The starting design is an 82-residue minibinder modelled against an RNase H type-1 domain-containing protein.

Target sequence: MKLSIHTDGGSRGNPGISGGGVVVENQLAEVIFEKAIYFGEKTNNEAEYLALINALTWLKDFSDNNKLEQVDFYLDSKLVVEQMQKNWKIKEPRLRELAQQGWEIINSLPYSVFFHHVLRHKNTQADLLANQAMDSQGL

Starting binder: SLNEKAREALEIVKARARDGLAPDMPPEKFDRIVTAVMIAYFNPDTGPLDAGLSAQELDILIDQIMRLADDALEILEERANQ

Predicted structure:
Amino acid sequence: MKLSIHTDGGSRGNPGISGGGVVVENQLAEVIFEKAIYFGEKTNNEAEYLALINALTWLKDFSDNNKLEQVDFYLDSKLVVEQMQKNWKIKEPRLRELAQQGWEIINSLPYSVFFHHVLRHKNTQADLLANQAMDSQGL
Amino acid sequence: SLNEKAREALEIVKARARDGLAPDMPPEKFDRIVTAVMIAYFNPDTGPLDAGLSAQELDILIDQIMRLADDALEILEERANQ
Repeated sequence: MKLSIHTDGGSRGNPGISGGGVVVENQLAEVIFEKAIYFGEKTNNEAEYLALINALTWLKDFSDNNKLEQVDFYLDSKLVVEQMQKNWKIKEPRLRELAQQGWEIINSLPYSVFFHHVLRHKNTQADLLANQAMDSQGL
Repeated sequence: SLNEKAREALEIVKARARDGLAPDMPPEKFDRIVTAVMIAYFNPDTGPLDAGLSAQELDILIDQIMRLADDALEILEERANQ
């Protein structure tokens, strides 16, 4: 089985009220899981990482009962994609701690995980969930 | 050339970034930061720069520039489809 996972995180103010969205699709592009998550007050990049961590946590639990061959993550944050691929150093300690949590989960998985940067218009469902999470907390 | 798209995107980003990013920064320093971030955007192995900002301030500025780069690429895609 192969999965495509779109994540998005954002804040209103940087830092500010923040949320994330996770959308999981199978090979038929059917949505098998989606979640809107409120993160409290975060920077935009912190919210992007927290959305990714939530998706990786779901993925680890999902893997207990499903044989996966490959998972492709799609993010509209170039910074997070390049940092997770270890192409860019992470100087901010808070972001480094989040990336380390992500790598610990990935290293525990018996299959390949890939990261892809996509433009915002190709990440609209995850963006909608992030905004719904922020809207639902009363701003 | 291989970097023609990168040069076009850089010019769009420079023009749009002058409208409000880091208004207290000397223009020459700001232009160097924008150029360095755009080089990293198209050459992933280069890594981000050290600009004498706090880690959080630099992170926020880099994110803003990267999002302008995404917008520039959307503009260039639309132009190519016309």

The binder's third helix lies across the target, running from target E92, past N45 and L79, to H117, L119, R120 and H121. The second helix and the loop after it meet target K78, E82, N87 and W88. All structures and binding outcomes here are computational estimates, and none has been measured. Each variant is built on the best design so far, called the template, and compared with it.

## Variant 1: Y41->F

Binder Y41, in the second helix, rests against target K78 and shares a backbone hydrogen bond with it. With phenylalanine here, predicted affinity decreases sharply, and the complex cannot be modelled reliably. Only a hydroxyl has been removed, so that group may matter, although the template's contacts do not show why.

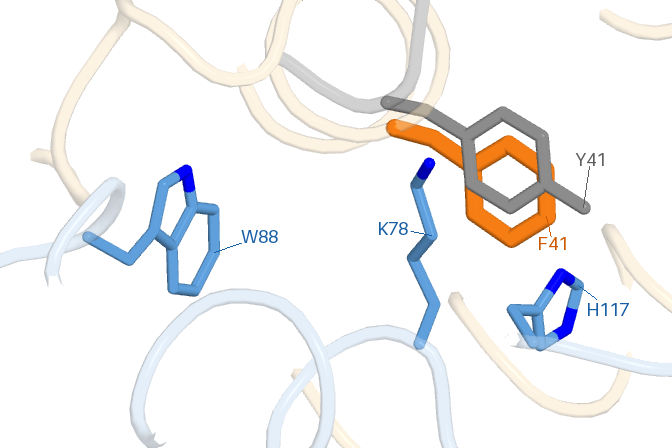
Y41->F near target K78, W88 and H117, with the old side chain gray, the new one orange and target residues blue. The close-ups each come from a single predicted structure, whose polar contacts are dashed; some don't hold up in repeat predictions, and the text doesn't count them.

## Variant 2: D63->E

In the third helix, binder D63 hydrogen-bonds to target N44 and lies against N45. Lengthening it to glutamate leaves predicted affinity essentially unchanged. E63 touches both asparagines without the hydrogen bond, while binder D59 trades target N45 for L95. The site seems to accommodate either acid, and the template keeps D63.

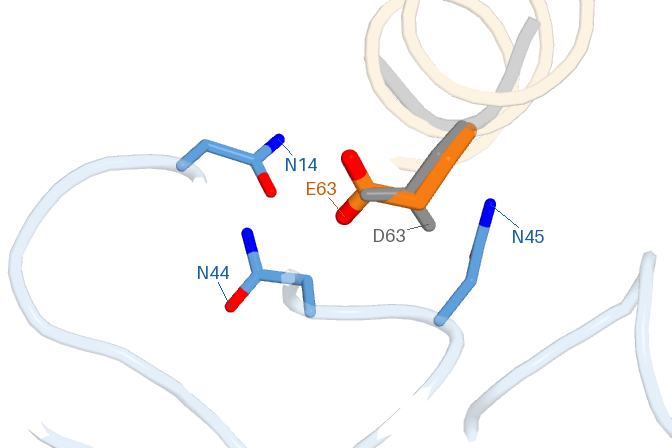
D63->E beside target N14, N44 and N45.

## Variant 3: Y41->L, D50->I, D63->A

These replacements remove the binder's ring at target K78, a loop aspartate that grazes K91, and the acid at N44 and N45. Predicted affinity decreases greatly, with no dependable placement of the binder. All three exchange polar groups for hydrocarbon, but their effects cannot be separated.

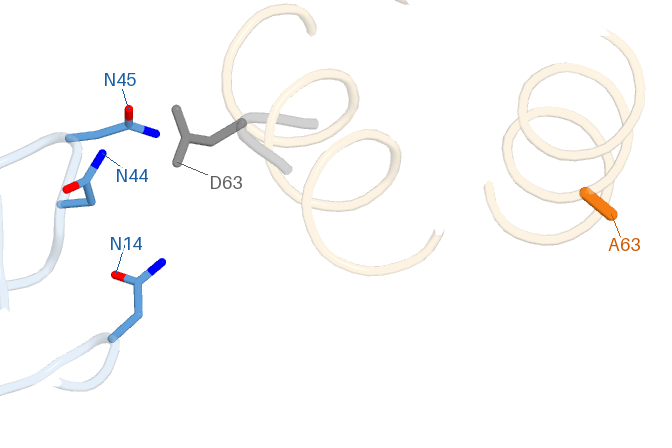
D63->A laid onto the template's pose, with target N14, N44 and N45.

## Variant 4: R67->H

Binder R67 reaches from the third helix to form salt bridges with target E48 and D76. Histidine brings a clear decrease in predicted affinity. H67 only brushes target N44 and R120. Being shorter and mostly uncharged, it probably cannot satisfy the acidic pair as arginine does.

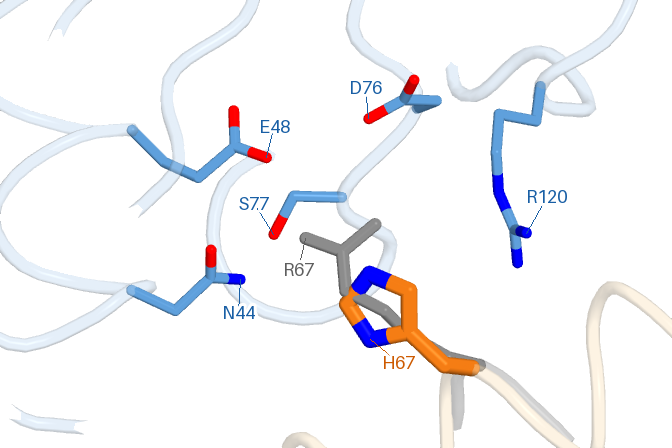
R67->H among target N44, E48, D76, S77 and R120.

## Variant 5: D63->L

Leucine takes the place of the binder aspartate that meets target N44 and N45. The result is a large decrease in predicted affinity, and the binder's position becomes uncertain. Since glutamate is tolerated, the likely problem is a nonpolar side chain facing the asparagines' polar amides.

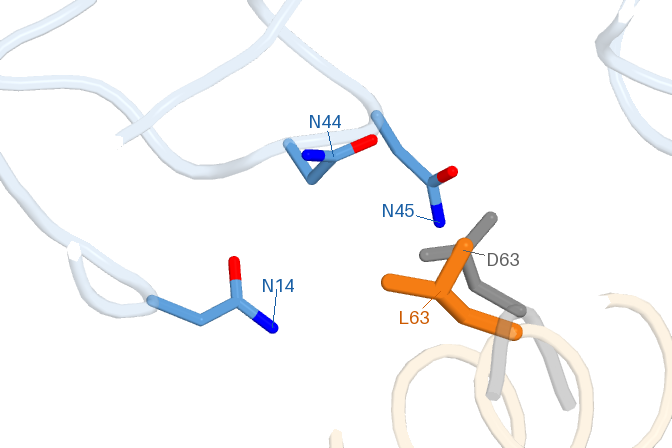
D63->L with target N14, N44 and N45.

## Variant 6: A40->G

The methyl group of binder A40, in the second helix, sits against target W88. Predicted affinity holds about steady without it. G40 makes only faint contact with the tryptophan, suggesting that the methyl contributes little. A40 stays in the template.

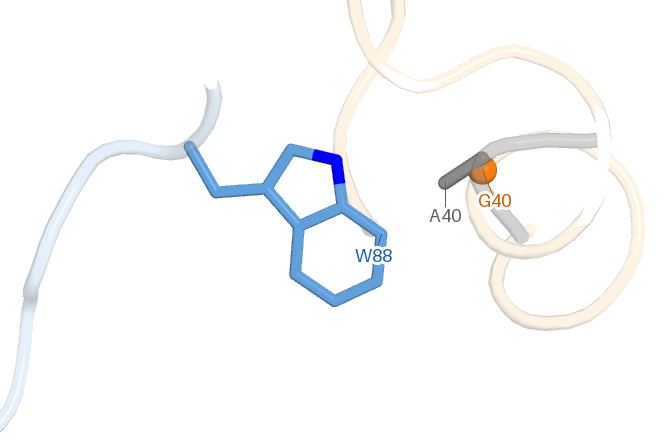
A40->G next to target W88.

## Variant 7: Y41->W, D59->F, E74->H

In the template, Y41 contacts target K78, D59 hydrogen-bonds to target N45, and E74 lies on target L119 while bonding to H121. With rings of new shapes at these positions, predicted affinity decreases steeply and no trustworthy complex emerges. Added bulk or the loss of acidic groups could be responsible, but no single replacement can be blamed.

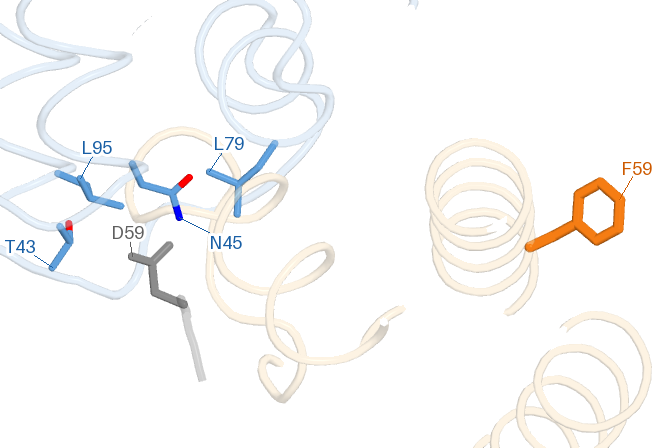
D59->F laid onto the template's pose, with target T43, N45, L79 and L95.

## Variant 8: I62->Y, D70->Q, E74->M

All three sites are in the binder's third helix. I62 touches target L79, while D70 and E74 flank target L119 and hydrogen-bond to H117 and H121, respectively. Again predicted affinity decreases heavily, leaving the binding arrangement unresolved. Tyrosine might crowd L79, and neutral side chains might suit the histidine-bearing region poorly, though this variant cannot distinguish those explanations.

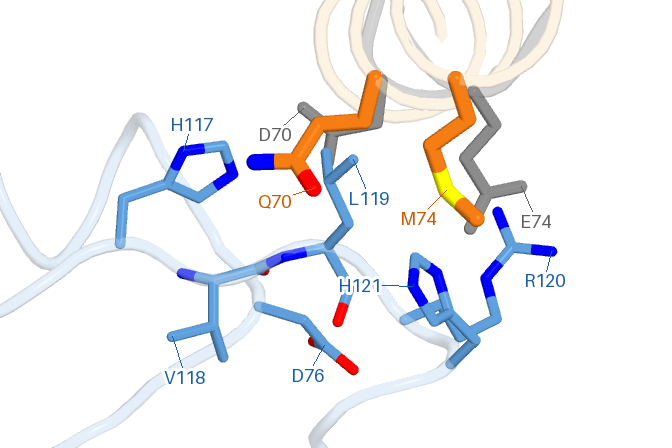
D70->Q and E74->M laid onto the template's pose, with target D76, H117, V118, L119, R120 and H121.

## Variant 9: L58->Y

Binder L58, early in the third helix, has no consistent contact with the target. Predicted affinity increases with tyrosine, and this variant becomes the template. Y58 reaches target K91, probably because its longer, flat side chain can lie along the lysine's hydrocarbon stem. Nearby, binder D59 gains contact with target L95, and binder Q56 loses its backbone hydrogen bond to E92.

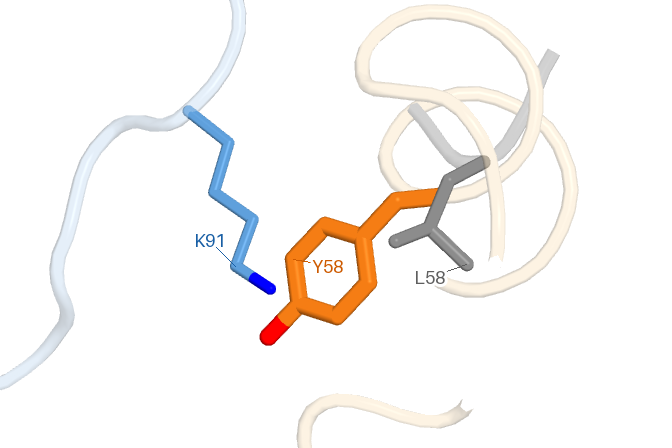
L58->Y beside target K91.

## Variant 10: D63->A, D70->W, D71->E

In the new template, D63 rests on target N45, D70 contacts target H117 and L119, and D71 forms a salt bridge with target R120. This combination decreases predicted affinity severely and yields no credible pose. Two acids disappear and a large indole arrives, either of which could be costly. Whether position 71 accepts glutamate remains unknown.

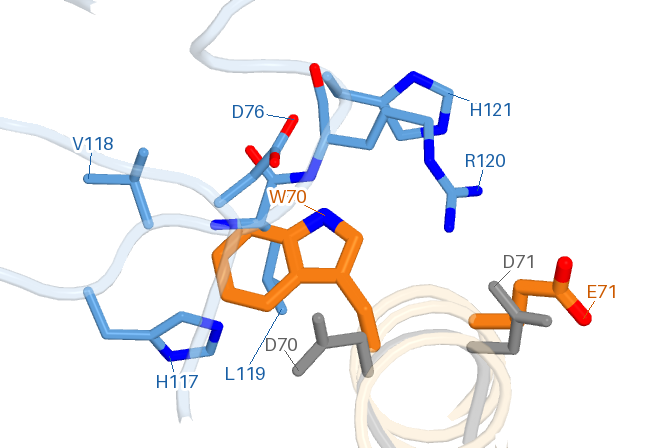
D70->W and D71->E laid onto the template's pose, with target D76, H117, V118, L119, R120 and H121.

## Variant 11: D70->N

Asparagine has nearly the shape of binder D70, which hydrogen-bonds to target H117 and touches L119, but it carries no charge. Predicted affinity decreases. N70 keeps both contacts and adds a hydrogen bond to the backbone of target D76, yet binder R67 loses its salt bridge with that residue. The negative charge may help organize the neighbouring arginine, which would explain why an extra hydrogen bond fails to compensate.

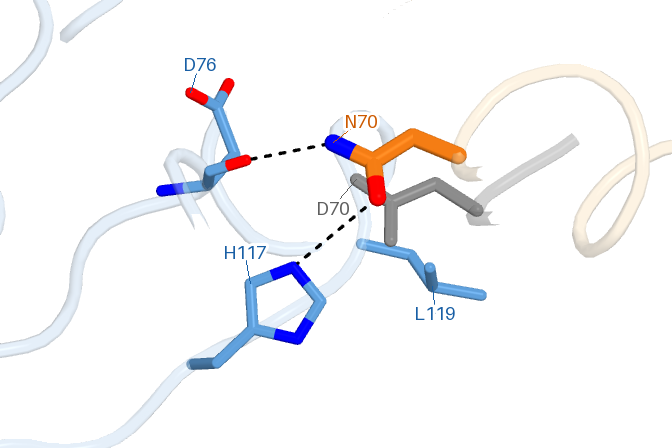
D70->N with target D76, H117 and L119.

## Variant 12: I60->E

Binder I60, in the third helix, now only skims target N14. Glutamate makes no appreciable difference to predicted affinity. E60 is just as loosely engaged with N14, so its carboxylate seems to find no firm partner. Binder D59 gains a hydrogen bond to the backbone of target E92, while binder A55 loses touch with that residue. The template retains I60.

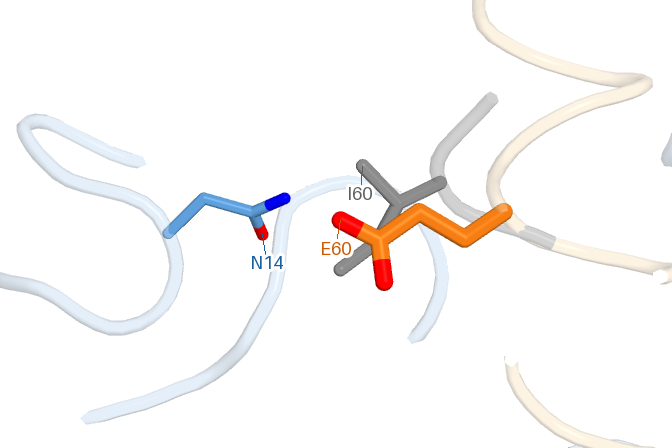
I60->E near target N14.

## Variant 13: D70->K

This replacement reverses the charge of the binder residue at target H117 and L119. A large decrease in predicted affinity follows, and the model finds no convincing placement. Lysine would put a positive charge near target R120 and binder R67. Together with the asparagine result, this suggests that position 70 favors a negative charge.

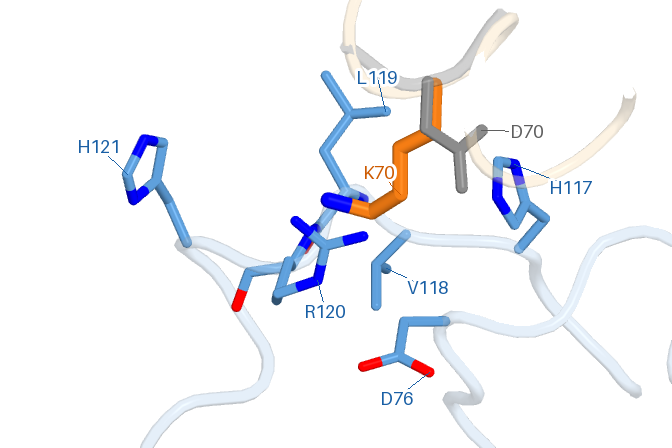
D70->K laid onto the template's pose, with target D76, H117, V118, L119, R120 and H121.

## Variant 14: M66->T

Binder M66, midway along the third helix, lies against target K78 and W88. The smaller threonine increases predicted affinity and is carried forward. T66 keeps both contacts, binder I62 now reaches W88, and binder D59 bonds to the backbone of target E92. Binder R67 also no longer sits close to the like-charged target R120, although binder A55 loses contact with E92. A shorter side chain may let the helix settle more comfortably.

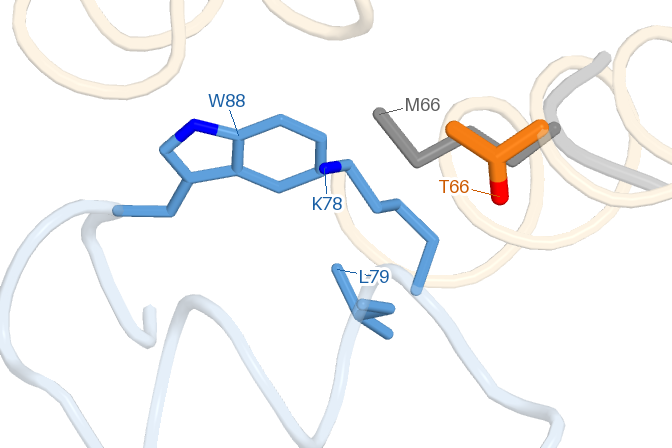
M66->T among target K78, L79 and W88.

## Variant 15: Q56->E

Near the start of the third helix, binder Q56 has only marginal contact with target E92. Predicted affinity stays about level with glutamate. E56 places its negative charge close to that of E92, apparently at little net cost. The template keeps Q56.

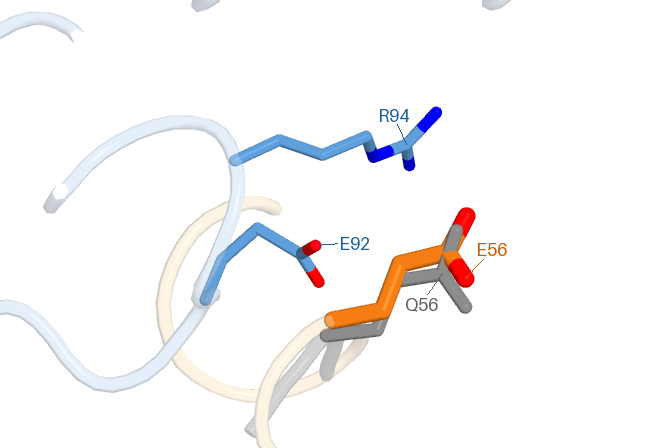
Q56->E near target E92 and R94.

## Variant 16: A55->G, Q56->E, I60->E

Binder A55 leans on target K91, while Q56 lightly touches target E92 and I60 grazes target N14 and N45. Together, the replacements increase predicted affinity, and all three enter the template.

G55 hardly contacts K91 or E92. E56 remains near the like charge of E92, but now shares a backbone hydrogen bond with it and forms a salt bridge with target R94. E60 hydrogen-bonds to N14 and N45, and binder R67 adds contact with target S77. Neither glutamate helps alone in the earlier variants, although E60 is tried singly only before T66 arrives. Glycine may let the helix end shift so that both acids find partners, but no variant isolates its role.

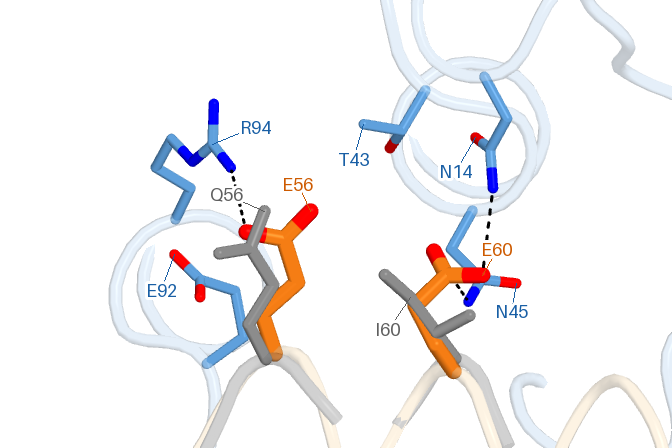
I60->E and Q56->E with target N14, T43, N45, E92 and R94.

## Variant 17: G47->Q, G55->P, E60->I

Binder G47, in the loop, brushes target N87 and W88, and G55 brushes target K91 and E92. E60 hydrogen-bonds to target N14 and N45. Predicted affinity decreases with this set, so the template stands.

Q47 bonds to the backbone of target N87 and K89 and touches W88, while P55 meets K91. However, I60 cannot keep the bonds to the asparagines, and hydrogen bonds are also lost between binder P44 and target W88, binder E56 and target E92, and binder D59 and target Q83. The new contacts seem not to repay these losses, though the responsibility cannot be assigned to one replacement.

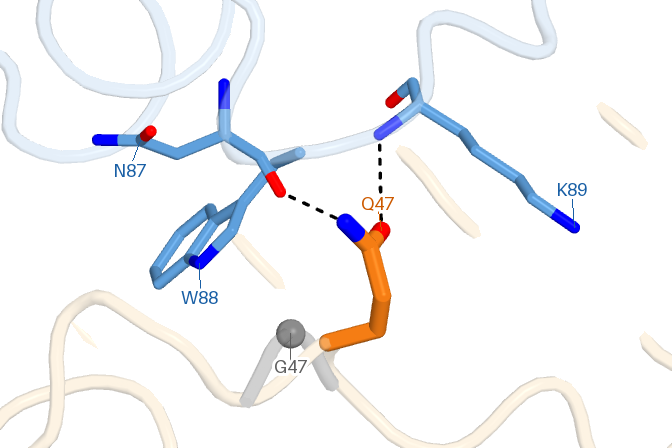
G47->Q beside target N87, W88 and K89.

## The resulting design

The best design overall is variant 16, which carries A55->G, Q56->E, L58->Y, I60->E and M66->T. Its interface is modelled with confidence, and its predicted affinity is far higher than that of the starting design.

Final binder: SLNEKAREALEIVKARARDGLAPDMPPEKFDRIVTAVMIAYFNPDTGPLDAGLSGEEYDELIDQITRLADDALEILEERANQ

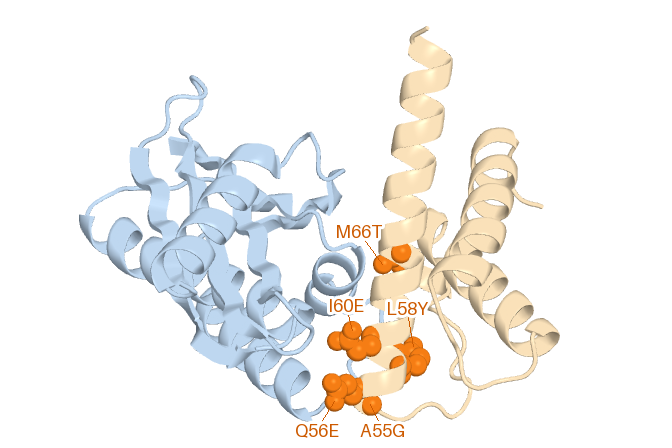
The whole final complex, with the target pale blue, the binder pale orange and side chains that differ from the start shown as orange spheres.

## What this target wants from a binder

The predictions favor a third helix whose charges complement the target. Binder position 67 suits an arginine that bridges target E48 and D76, position 70 an aspartate beside H117, and position 63 an acid of either length near N45. Binder D59, D71 and E74 add polar contacts with target Q83, R120 and H121, respectively, but are never changed alone.

Around target K78, L79 and W88, the models favor tyrosine at binder position 41 and a compact threonine at 66, supported by I62 and the loop prolines P44 and P48. The methyl at position 40 appears dispensable. Tyrosine at 58 extends the interface to target K89 and K91. Glutamates at 56 and 60 pair with target R94 and with N14 and N45, with a predicted benefit seen only when they come together with G55.

The predictions argue against phenylalanine at 41, leucine at 63, histidine at 67, and neutralizing or reversing the charge at 70. They also caution against replacing several polar interface residues with hydrophobic ones, or accepting a new hydrogen bond at the expense of established contacts nearby.